# Side-chain swaps in a minibinder against a beta-helix protein

A phenylalanine stood out among the smaller aliphatic side chains on the strands of this site. It belonged to the target, a right-handed beta helix domain-containing protein from an Ignavibacteria bacterium. All structures and binding effects here were computed, and none was measured.

Target sequence: MNAQSTLIVRVIIDRSITLQGVNKTNCVINGSTFVTAGKGIQINNAVTGVTIKRFTVQNFIGLNGNADGGIYAIGGNNNLLIESVIIQNNVGGSGFYANGPVNTVTLDSVVSSGHTSSARGIVIWNGLKENITI

Starting minibinder, 89 residues: DDLDDLGLRFQVESVPADTLPAPDPFAVLVRDGDRLWVLVLQPVFDEATGRYPLRARPTEIPAEDAFPEVYERRAAEARAEVERLLAAQ

Backbone model:
């Protein structure tokens, strides 16, 4: 049996947590059946200290600029770590978007690729940015 | 519910009844400060609404069980248990 696990959901993070899959190729957050535009993983405004690791985030539809698509950090999401994550094949929007002022964002072993319809890979925009590591 | 206490919400919307893949329990580790949880996530079809509300039962684990081998084994056991319960319906 294929060990790959696929969850067709959108994820909203509203607290300082680590969300960790078993491994990135088998822990798939998939947007392919949503008929509406949205985000794969959203980190709510002012939530800090979030770690996301060992997932694939794919097939989300983006109509609302950079905010839709893969992973969206709404603003003020300091001390954000995204590690060993594949963001792929999203339609429009962006793979990863960190909006607003932010201090300390680390993307380690992150792939953002295969997007279509003028999607952007990684966007860190709109405000003061400090300590950005990619 | 227990997911709100962890600051997690999962949304399943606009999914036609026949498009959700076969139920594959989806095990993740959630760390909230010094507390660790194993989450087994299961979309469950609700015939009345035509939607897949998410069933999740976080299980808190001791910090000493956070070693990769133990965590992965607990996730696999939880996945197998959910699969077994579904097969018994």
């Amino acid at each position: 049996m294929n060990a790959q696990s696929t969850l067709i959901v959108r994820v909203i993070i509203d607290r300082s947590i680590t969300l960790q899959g078993v491994n990135k190729t088998n822990c798939v957050i998939n947007g392919s059946t949503f008929v509406t535009a949205g985000k794969g993983i959203q980190i709510n405004n002012a939530v800090t200290g979030v770690t996301i690791k060992r997932f694939t985030v794919q097939n989300f539809i983006g109509l609302n600029g950079n905010a839709d698509g893969g992973i969206y950090a709404i603003g003020g999401n300091n001390n954000l770590l995204i590690e060993s994550v594949i963001i792929q094949n999203n339609v429009g929007g962006s793979g990863f978007y960190a909006n607003g002022p932010v201090n300390t964002v680390t993307l380690d072993s992150v792939v953002s690729s295969g997007h279509t319809s003028s999607a952007r890979g990684i966007v860190i925009w709109n405000g003061l940015k400090e300590n950005i590591t990619i | 519910d227990d997911l709100d206490d962890l600051g997690l919400r999962f949304q399943v919307e606009s999914v036609p009844a026949d498009t959700l893949p076969a139920p594959d329990p989806f095990a993740v580790l959630v760390r909230d400060g010094d507390r660790l949880w194993v989450l087994v996530l299961q979309p469950v079809f609700d015939e009345a609404t035509g939607r897949y509300p998410l069933r999740a039962r976080p299980t808190e684990i001791p910090a000493e069980d956070a070693f990769p081998e133990v965590y992965e084994r607990r996730a696999a056991e939880a996945r197998a248990e959910v699969e077994r319960l579904l097969a018994a319906q």

That residue, the target's Phe55, met the binder's Phe26 and Val28. The binder's first strand paired with the target around Arg10 and Ile12, and its second with Thr18 and Gln20. Each round made swaps in the binder and was compared with the parent, the best design up to that point.

## Round 1: aspartate 4 to leucine, glutamate 13 to valine

Together these swaps left predicted affinity about unchanged, and the parent stayed. Position 4, in the first helix, had no steady target contact with either residue. In a loop, Val13 still rested against the target's Phe34 but could not make glutamate's hydrogen bond to Thr36. The binder's Leu8 also gained contact with the target's Leu19.

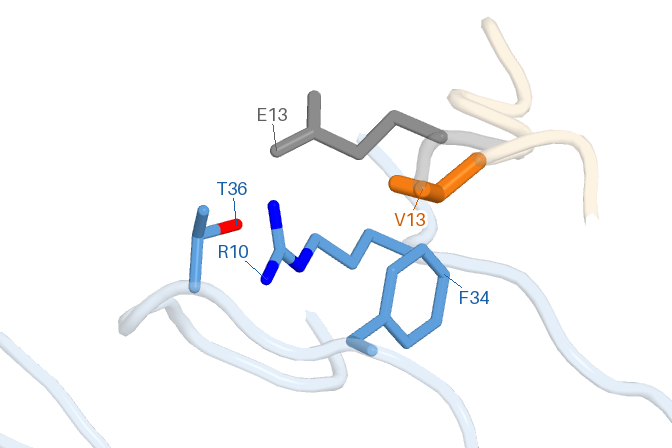
Glutamate 13 to valine near the target's Arg10, Phe34 and Thr36, with the old side chain gray, the new one orange and target residues blue. Dashes in these pictures mark polar contacts in a single prediction; the text goes by what most predictions agree on, which may be fewer bonds.

## Round 2: glycine 7 to alanine

This variant underperformed in silico and was dropped. Gly7, in the loop before the first strand, had made a backbone hydrogen bond with the target's Asp14. With alanine, no reliable binding arrangement emerged. Perhaps even a methyl group was too bulky, or the loop needed a conformation that suits glycine.

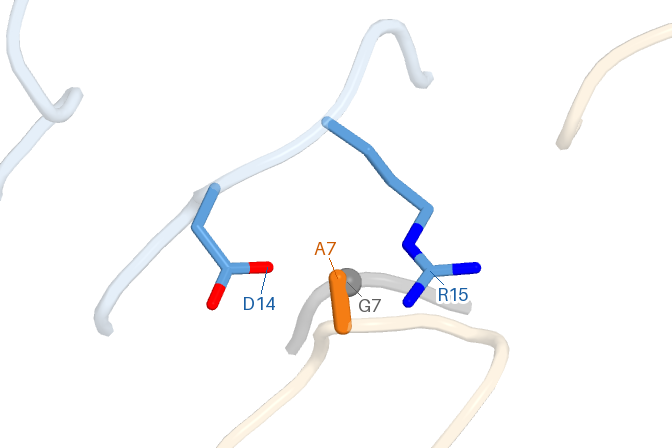
Glycine 7 to alanine beside the target's Asp14 and Arg15.

## Round 3: glutamate 13 to lysine, tyrosine 71 to asparagine

The pair was expected to reduce affinity and was not kept. Glu13 had engaged the target's Phe34 and Thr36, while Tyr71, in the second helix, had hydrogen-bonded to the backbone of the target's Gln20. The variant could not be placed confidently, and neither the charge reversal nor the shortened side chain could be blamed alone.

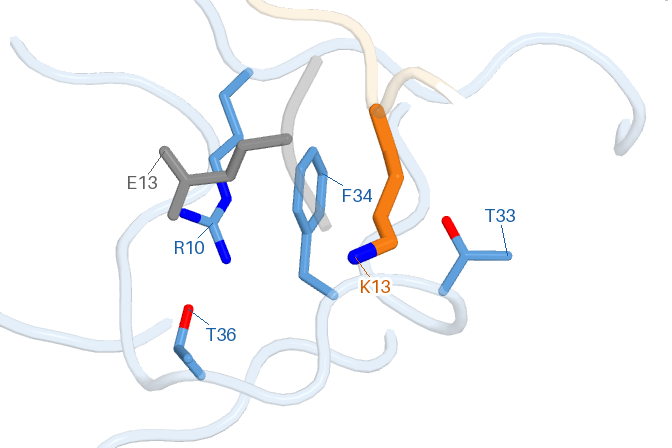
Glutamate 13 to lysine near the target's Arg10, Thr33, Phe34 and Thr36.

## Round 4: proline 23 to tyrosine

Tyrosine outperformed proline in silico by a wide margin, and this design became the parent. Neither residue touched the target steadily from this loop position, but the binder shifted. Its Phe26 left the target's Ser5 and reached Ile29, its Glu64 hydrogen-bonded to the target's Gln20, and its Phe67 met the target's Gly21. Removing proline's backbone constraint may have let the loop settle differently.

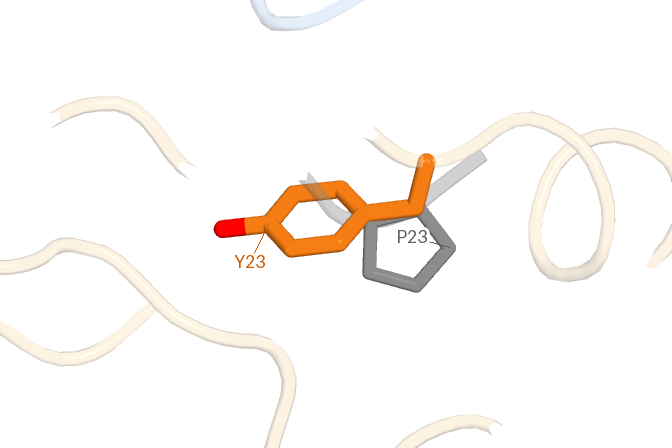
Proline 23 to tyrosine, with no target residue near enough to draw.

## Round 5: aspartate 5 to glutamine, tyrosine 71 to methionine

The variant performed on a par with the parent in silico and did not replace it. Asp5 had only grazed the target's Arg15, whereas Gln5 made a backbone hydrogen bond to it. Met71 lay against the target's Val22 as tyrosine had. Elsewhere, the binder's Asp24 reached the target's Asn2, and its Arg31 stopped packing against the target's Thr18.

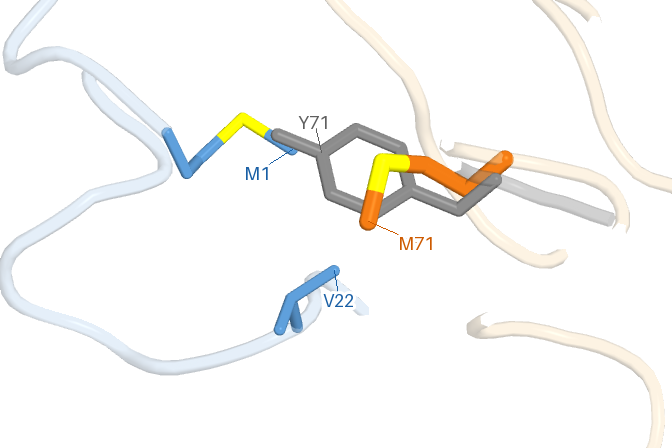
Tyrosine 71 to methionine near the target's Met1 and Val22.

## Round 6: arginine 31 to tryptophan

This swap was expected to reduce affinity and was discarded. Tryptophan preserved the second strand's backbone hydrogen bond with the target's Thr18 but lost arginine's packing against that residue. The binder's Phe26, Asp32 and Glu64 also lost contacts with the target's Ile29, Ile17 and Gln20, respectively.

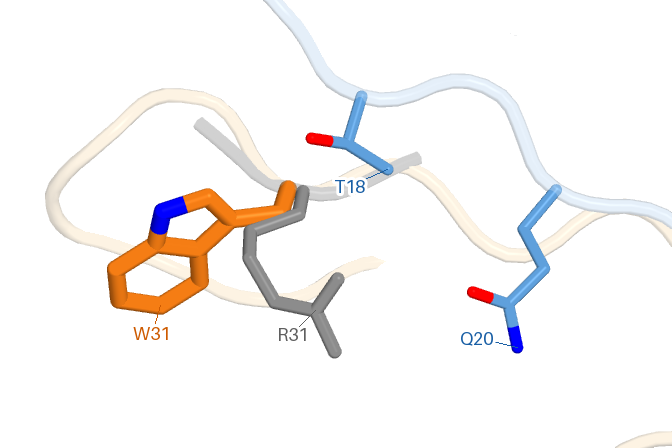
Arginine 31 to tryptophan beside the target's Thr18 and Gln20.

## Round 7: arginine 31 to asparagine

Asparagine underperformed in silico, so arginine stayed. The backbone bond to the target's Thr18 survived, and the same contacts vanished as with tryptophan. Since a bulky ring and a short amide fared alike, arginine's flexible reach or its charge may have mattered.

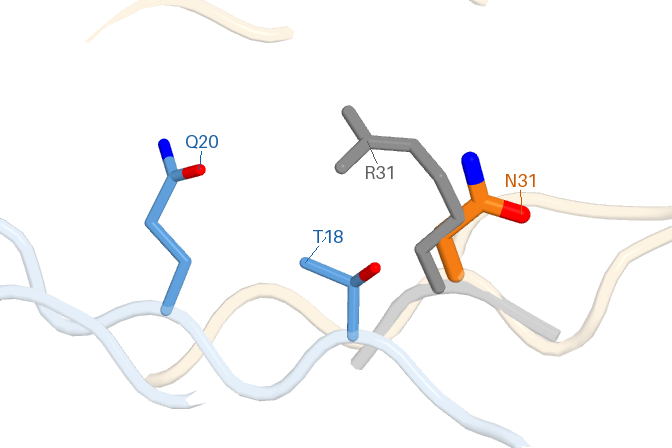
Arginine 31 to asparagine beside the target's Thr18 and Gln20.

## Round 8: alanine 22 to threonine

Threonine was expected to reduce affinity and was not carried forward. Alanine had made no steady contact from this loop, and threonine only brushed the target's Ser5. The binder's Tyr23 gained the target's Leu7, while its Phe26 lost the target's Ile29. The branched side chain may have displaced the loop.

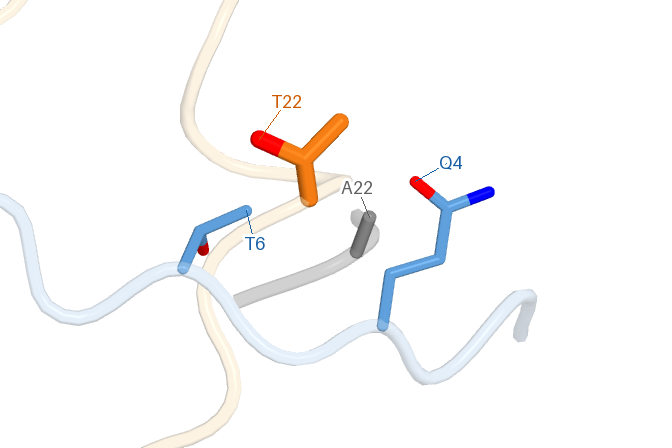
Alanine 22 to threonine near the target's Gln4 and Thr6, with the old binder overlaid on the new pose.

## Round 9: phenylalanine 26 to arginine

Predicted affinity held roughly level, and the parent was retained. Phenylalanine had rested on the target's Cys27 and Ile29, whereas arginine lay against Ser5 and Asn26 and hydrogen-bonded to Ser5. The binder's Glu64 and Phe67 lost their contacts with the target's Gln20, Gly21 and Val22. The new polar contacts plausibly offset these losses.

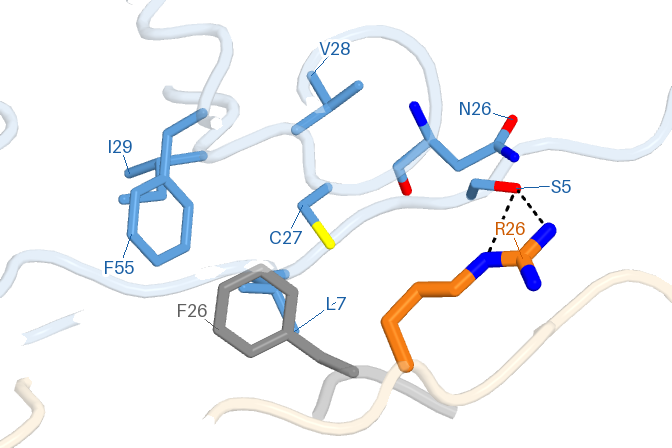
Phenylalanine 26 to arginine among the target's Ser5, Leu7, Asn26, Cys27, Val28, Ile29 and Phe55.

## Round 10: valine 30 to histidine, arginine 31 to asparagine

This combination underperformed badly in silico and was rejected. Val30 had packed against the target's Ile17, and Arg31 against Thr18, but the variant had no dependable docked position. Asn31 alone had cost less, suggesting that the larger, more polar histidine fitted poorly against isoleucine.

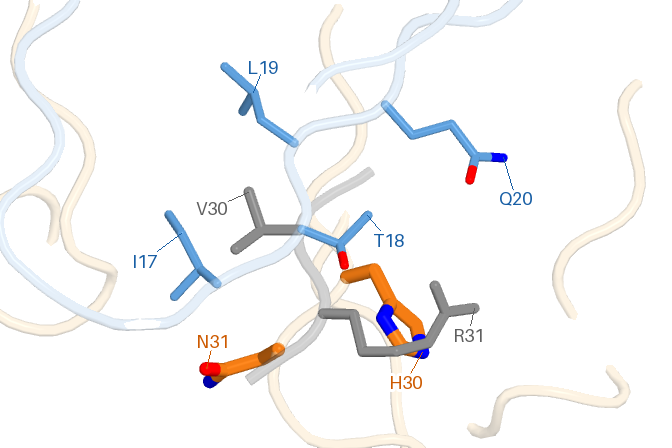
Valine 30 to histidine and arginine 31 to asparagine, overlaid on the parent's pose beside the target's Ile17, Thr18, Leu19 and Gln20.

## Round 11: leucine 8 to methionine

Methionine was expected to reduce affinity sharply, and leucine stayed. Both touched the target's Ile17 and Leu19 from the first strand. The binder's Gln11 lost its packing on the target's Ile12, while its Asp24 gained contacts with the target's Gln4 and Ser5. These changes hardly explained so large a drop, though branched leucine may have filled the space better.

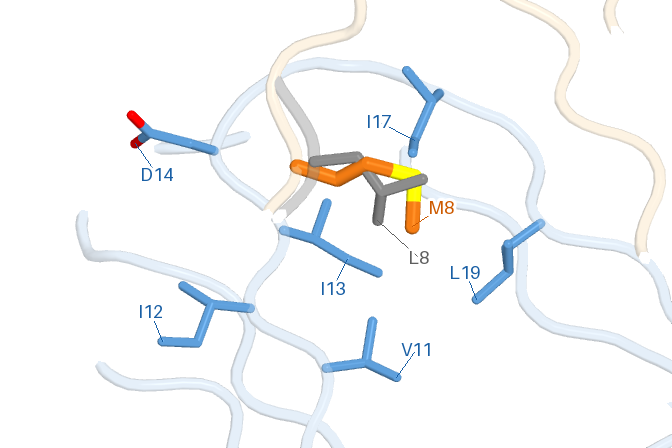
Leucine 8 to methionine among the target's Val11, Ile12, Ile13, Asp14, Ile17 and Leu19.

## Round 12: glycine 7 to isoleucine, glutamine 11 to methionine

In silico, the double swap greatly underperformed the parent, which was kept. Gly7 had bonded to the target's Asp14, while Gln11 had paired with the backbone of the target's Arg10 and packed against Arg10 and Ile12. No trustworthy complex was predicted. Round 2 made position 7 a suspect, but methionine's share remained unknown.

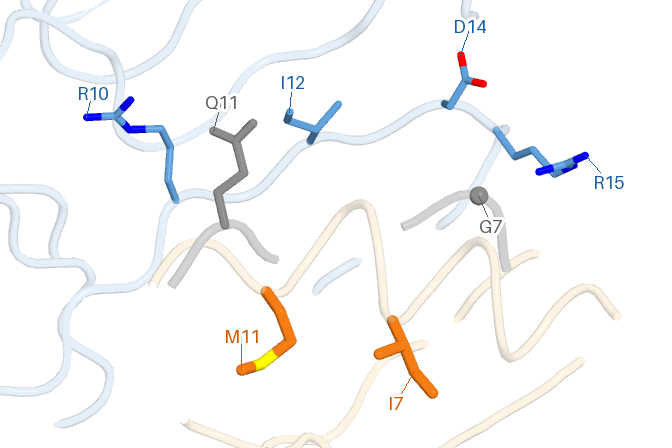
Glutamine 11 to methionine and glycine 7 to isoleucine, overlaid on the parent's pose near the target's Arg10, Ile12, Asp14 and Arg15.

## Round 13: valine 28 to leucine

The longer side chain underperformed in silico and was set aside. Like valine, it reached the target's Leu19 and Phe55 from the second strand, but the binder's Phe67 lost the target's Gly21. The extra carbon may have crowded an already snug patch.

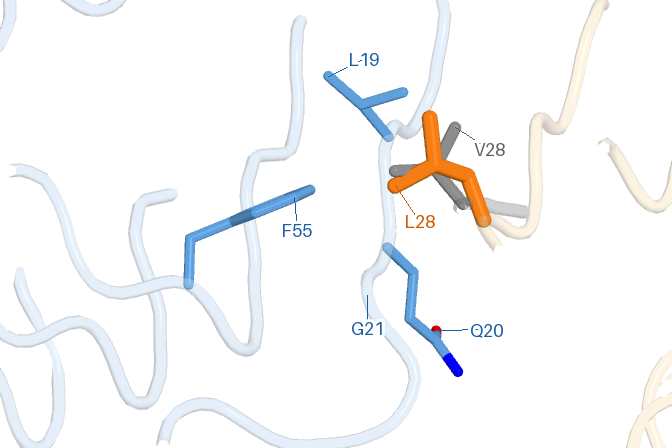
Valine 28 to leucine near the target's Leu19, Gln20, Gly21 and Phe55.

## Round 14: serine 14 to alanine, alanine 75 to arginine

These swaps were expected to enhance affinity, and both entered the new parent. Neither loop position 14 nor helix position 75 contacted the target steadily, before or after. The binder's Gln11 gained packing against the target's Val9, so the benefit was probably indirect and could not be assigned to either swap.

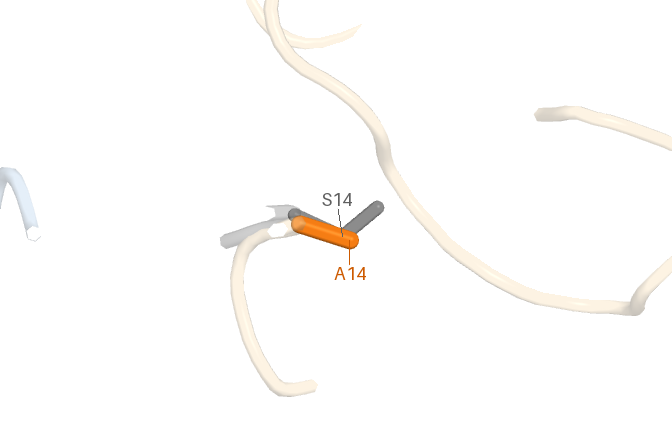
Serine 14 to alanine, with no target residue within drawing distance.

## Round 15: leucine 29 to phenylalanine

Phenylalanine outperformed leucine in silico and was carried forward. It kept the second strand's backbone bond and packing with the target's Gln20, perhaps offering that amide a flatter surface. The binder's Val12, Glu13 and Thr19 gained the target's Thr6, Ser32 and Gln4, respectively, while the binder's Glu64 and Phe67 lost their contacts.

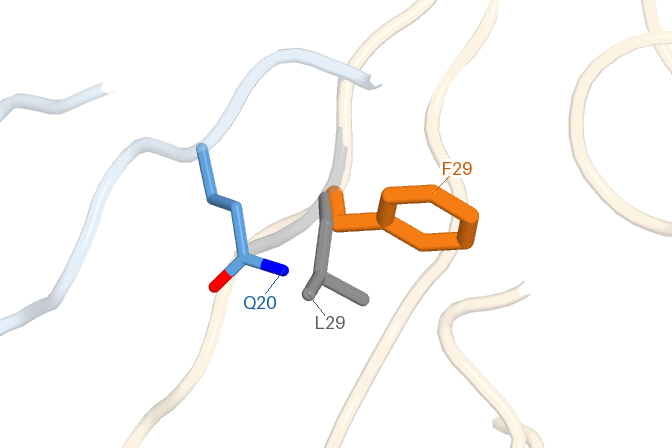
Leucine 29 to phenylalanine beside the target's Gln20.

## Round 16: glycine 7 to leucine

Leucine was expected to reduce affinity severely and was discarded. Glycine had bonded to the backbone of the target's Asp14, whereas this variant could not be docked with confidence. Made alone, the swap strengthened the inference that this loop tolerated side chains poorly.

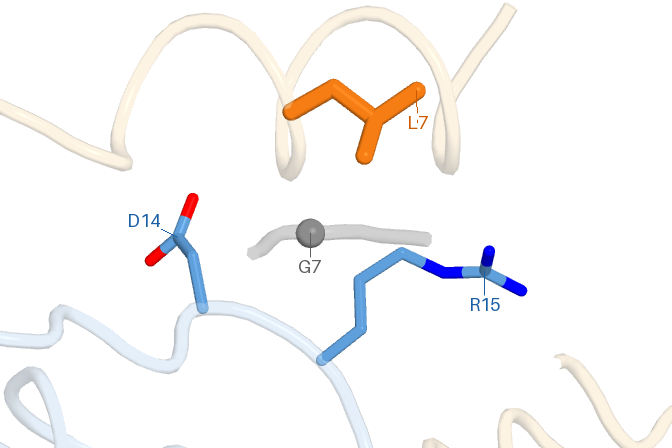
Glycine 7 to leucine, overlaid on the parent's pose by the target's Asp14 and Arg15.

## Round 17: glycine 7 to asparagine, alanine 27 to serine

The pair underperformed heavily in silico, leaving the parent in place. Gly7 had bonded to the target's Asp14, and Ala27, in the second strand, had just grazed the target's Cys27. The variant's placement was uncertain. Losing glycine was the likelier cause, although serine was never tested alone.

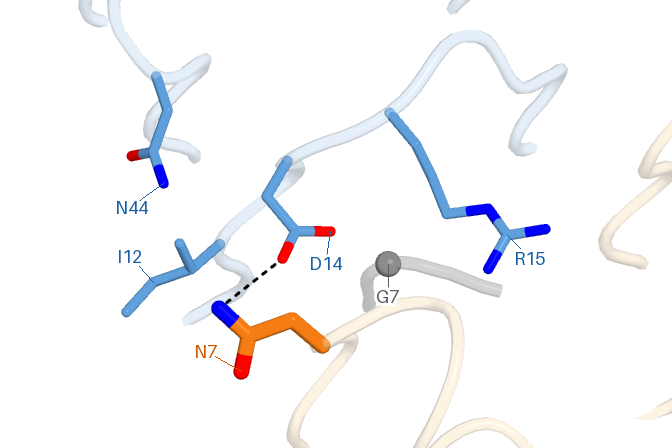
Glycine 7 to asparagine near the target's Ile12, Asp14, Arg15 and Asn44.

## The best design and what the target favored

The round 15 design was the best overall, carrying Ala14, Tyr23, Phe29 and Arg75. It far outperformed the start in silico, with a confidently predicted interface.

Final sequence: DDLDDLGLRFQVEAVPADTLPAYDPFAVFVRDGDRLWVLVLQPVFDEATGRYPLRARPTEIPAEDAFPEVYERRRAEARAEVERLLAAQ

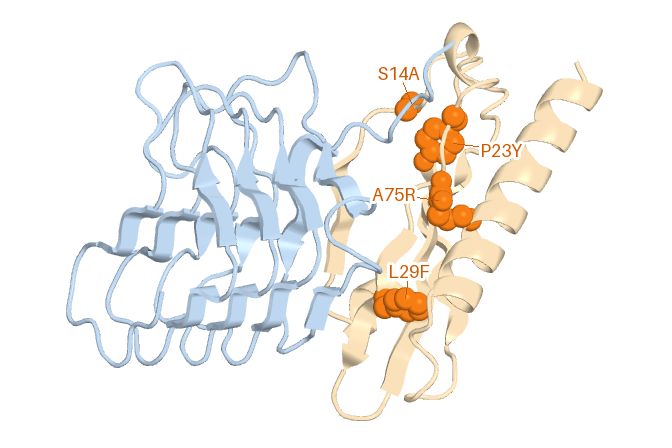
The final complex, with the target pale blue, the binder pale orange and side chains that differ from the start as orange spheres.

The predictions favored a binder that paired backbones with both exposed stretches of the target. Binder positions 7, 9, 11 and 13 bonded to the target between Leu7 and Asp14, while positions 29 and 31 bonded to Gln20 and Thr18. Branched hydrophobic side chains covered the nonpolar surface: Leu8 on the target's Ile17 and Leu19, Val28 on Leu19 and Phe55, and Val30 on Ile17.

The models also preferred phenylalanine at binder position 29 and arginine at 31, although arginine's side-chain packing was absent from the final complex. Tyr23 ended up hydrogen-bonded to the target's Thr6, and the binder's Asp32 formed a salt bridge with the target's Arg15. Position 26 accepted either an aromatic ring or arginine.

Above all, the predictions argued against replacing the binder's Gly7. They also disfavored methionine at 8, threonine at 22, proline at 23, leucine at 28, tryptophan or asparagine at 31, and probably histidine at 30.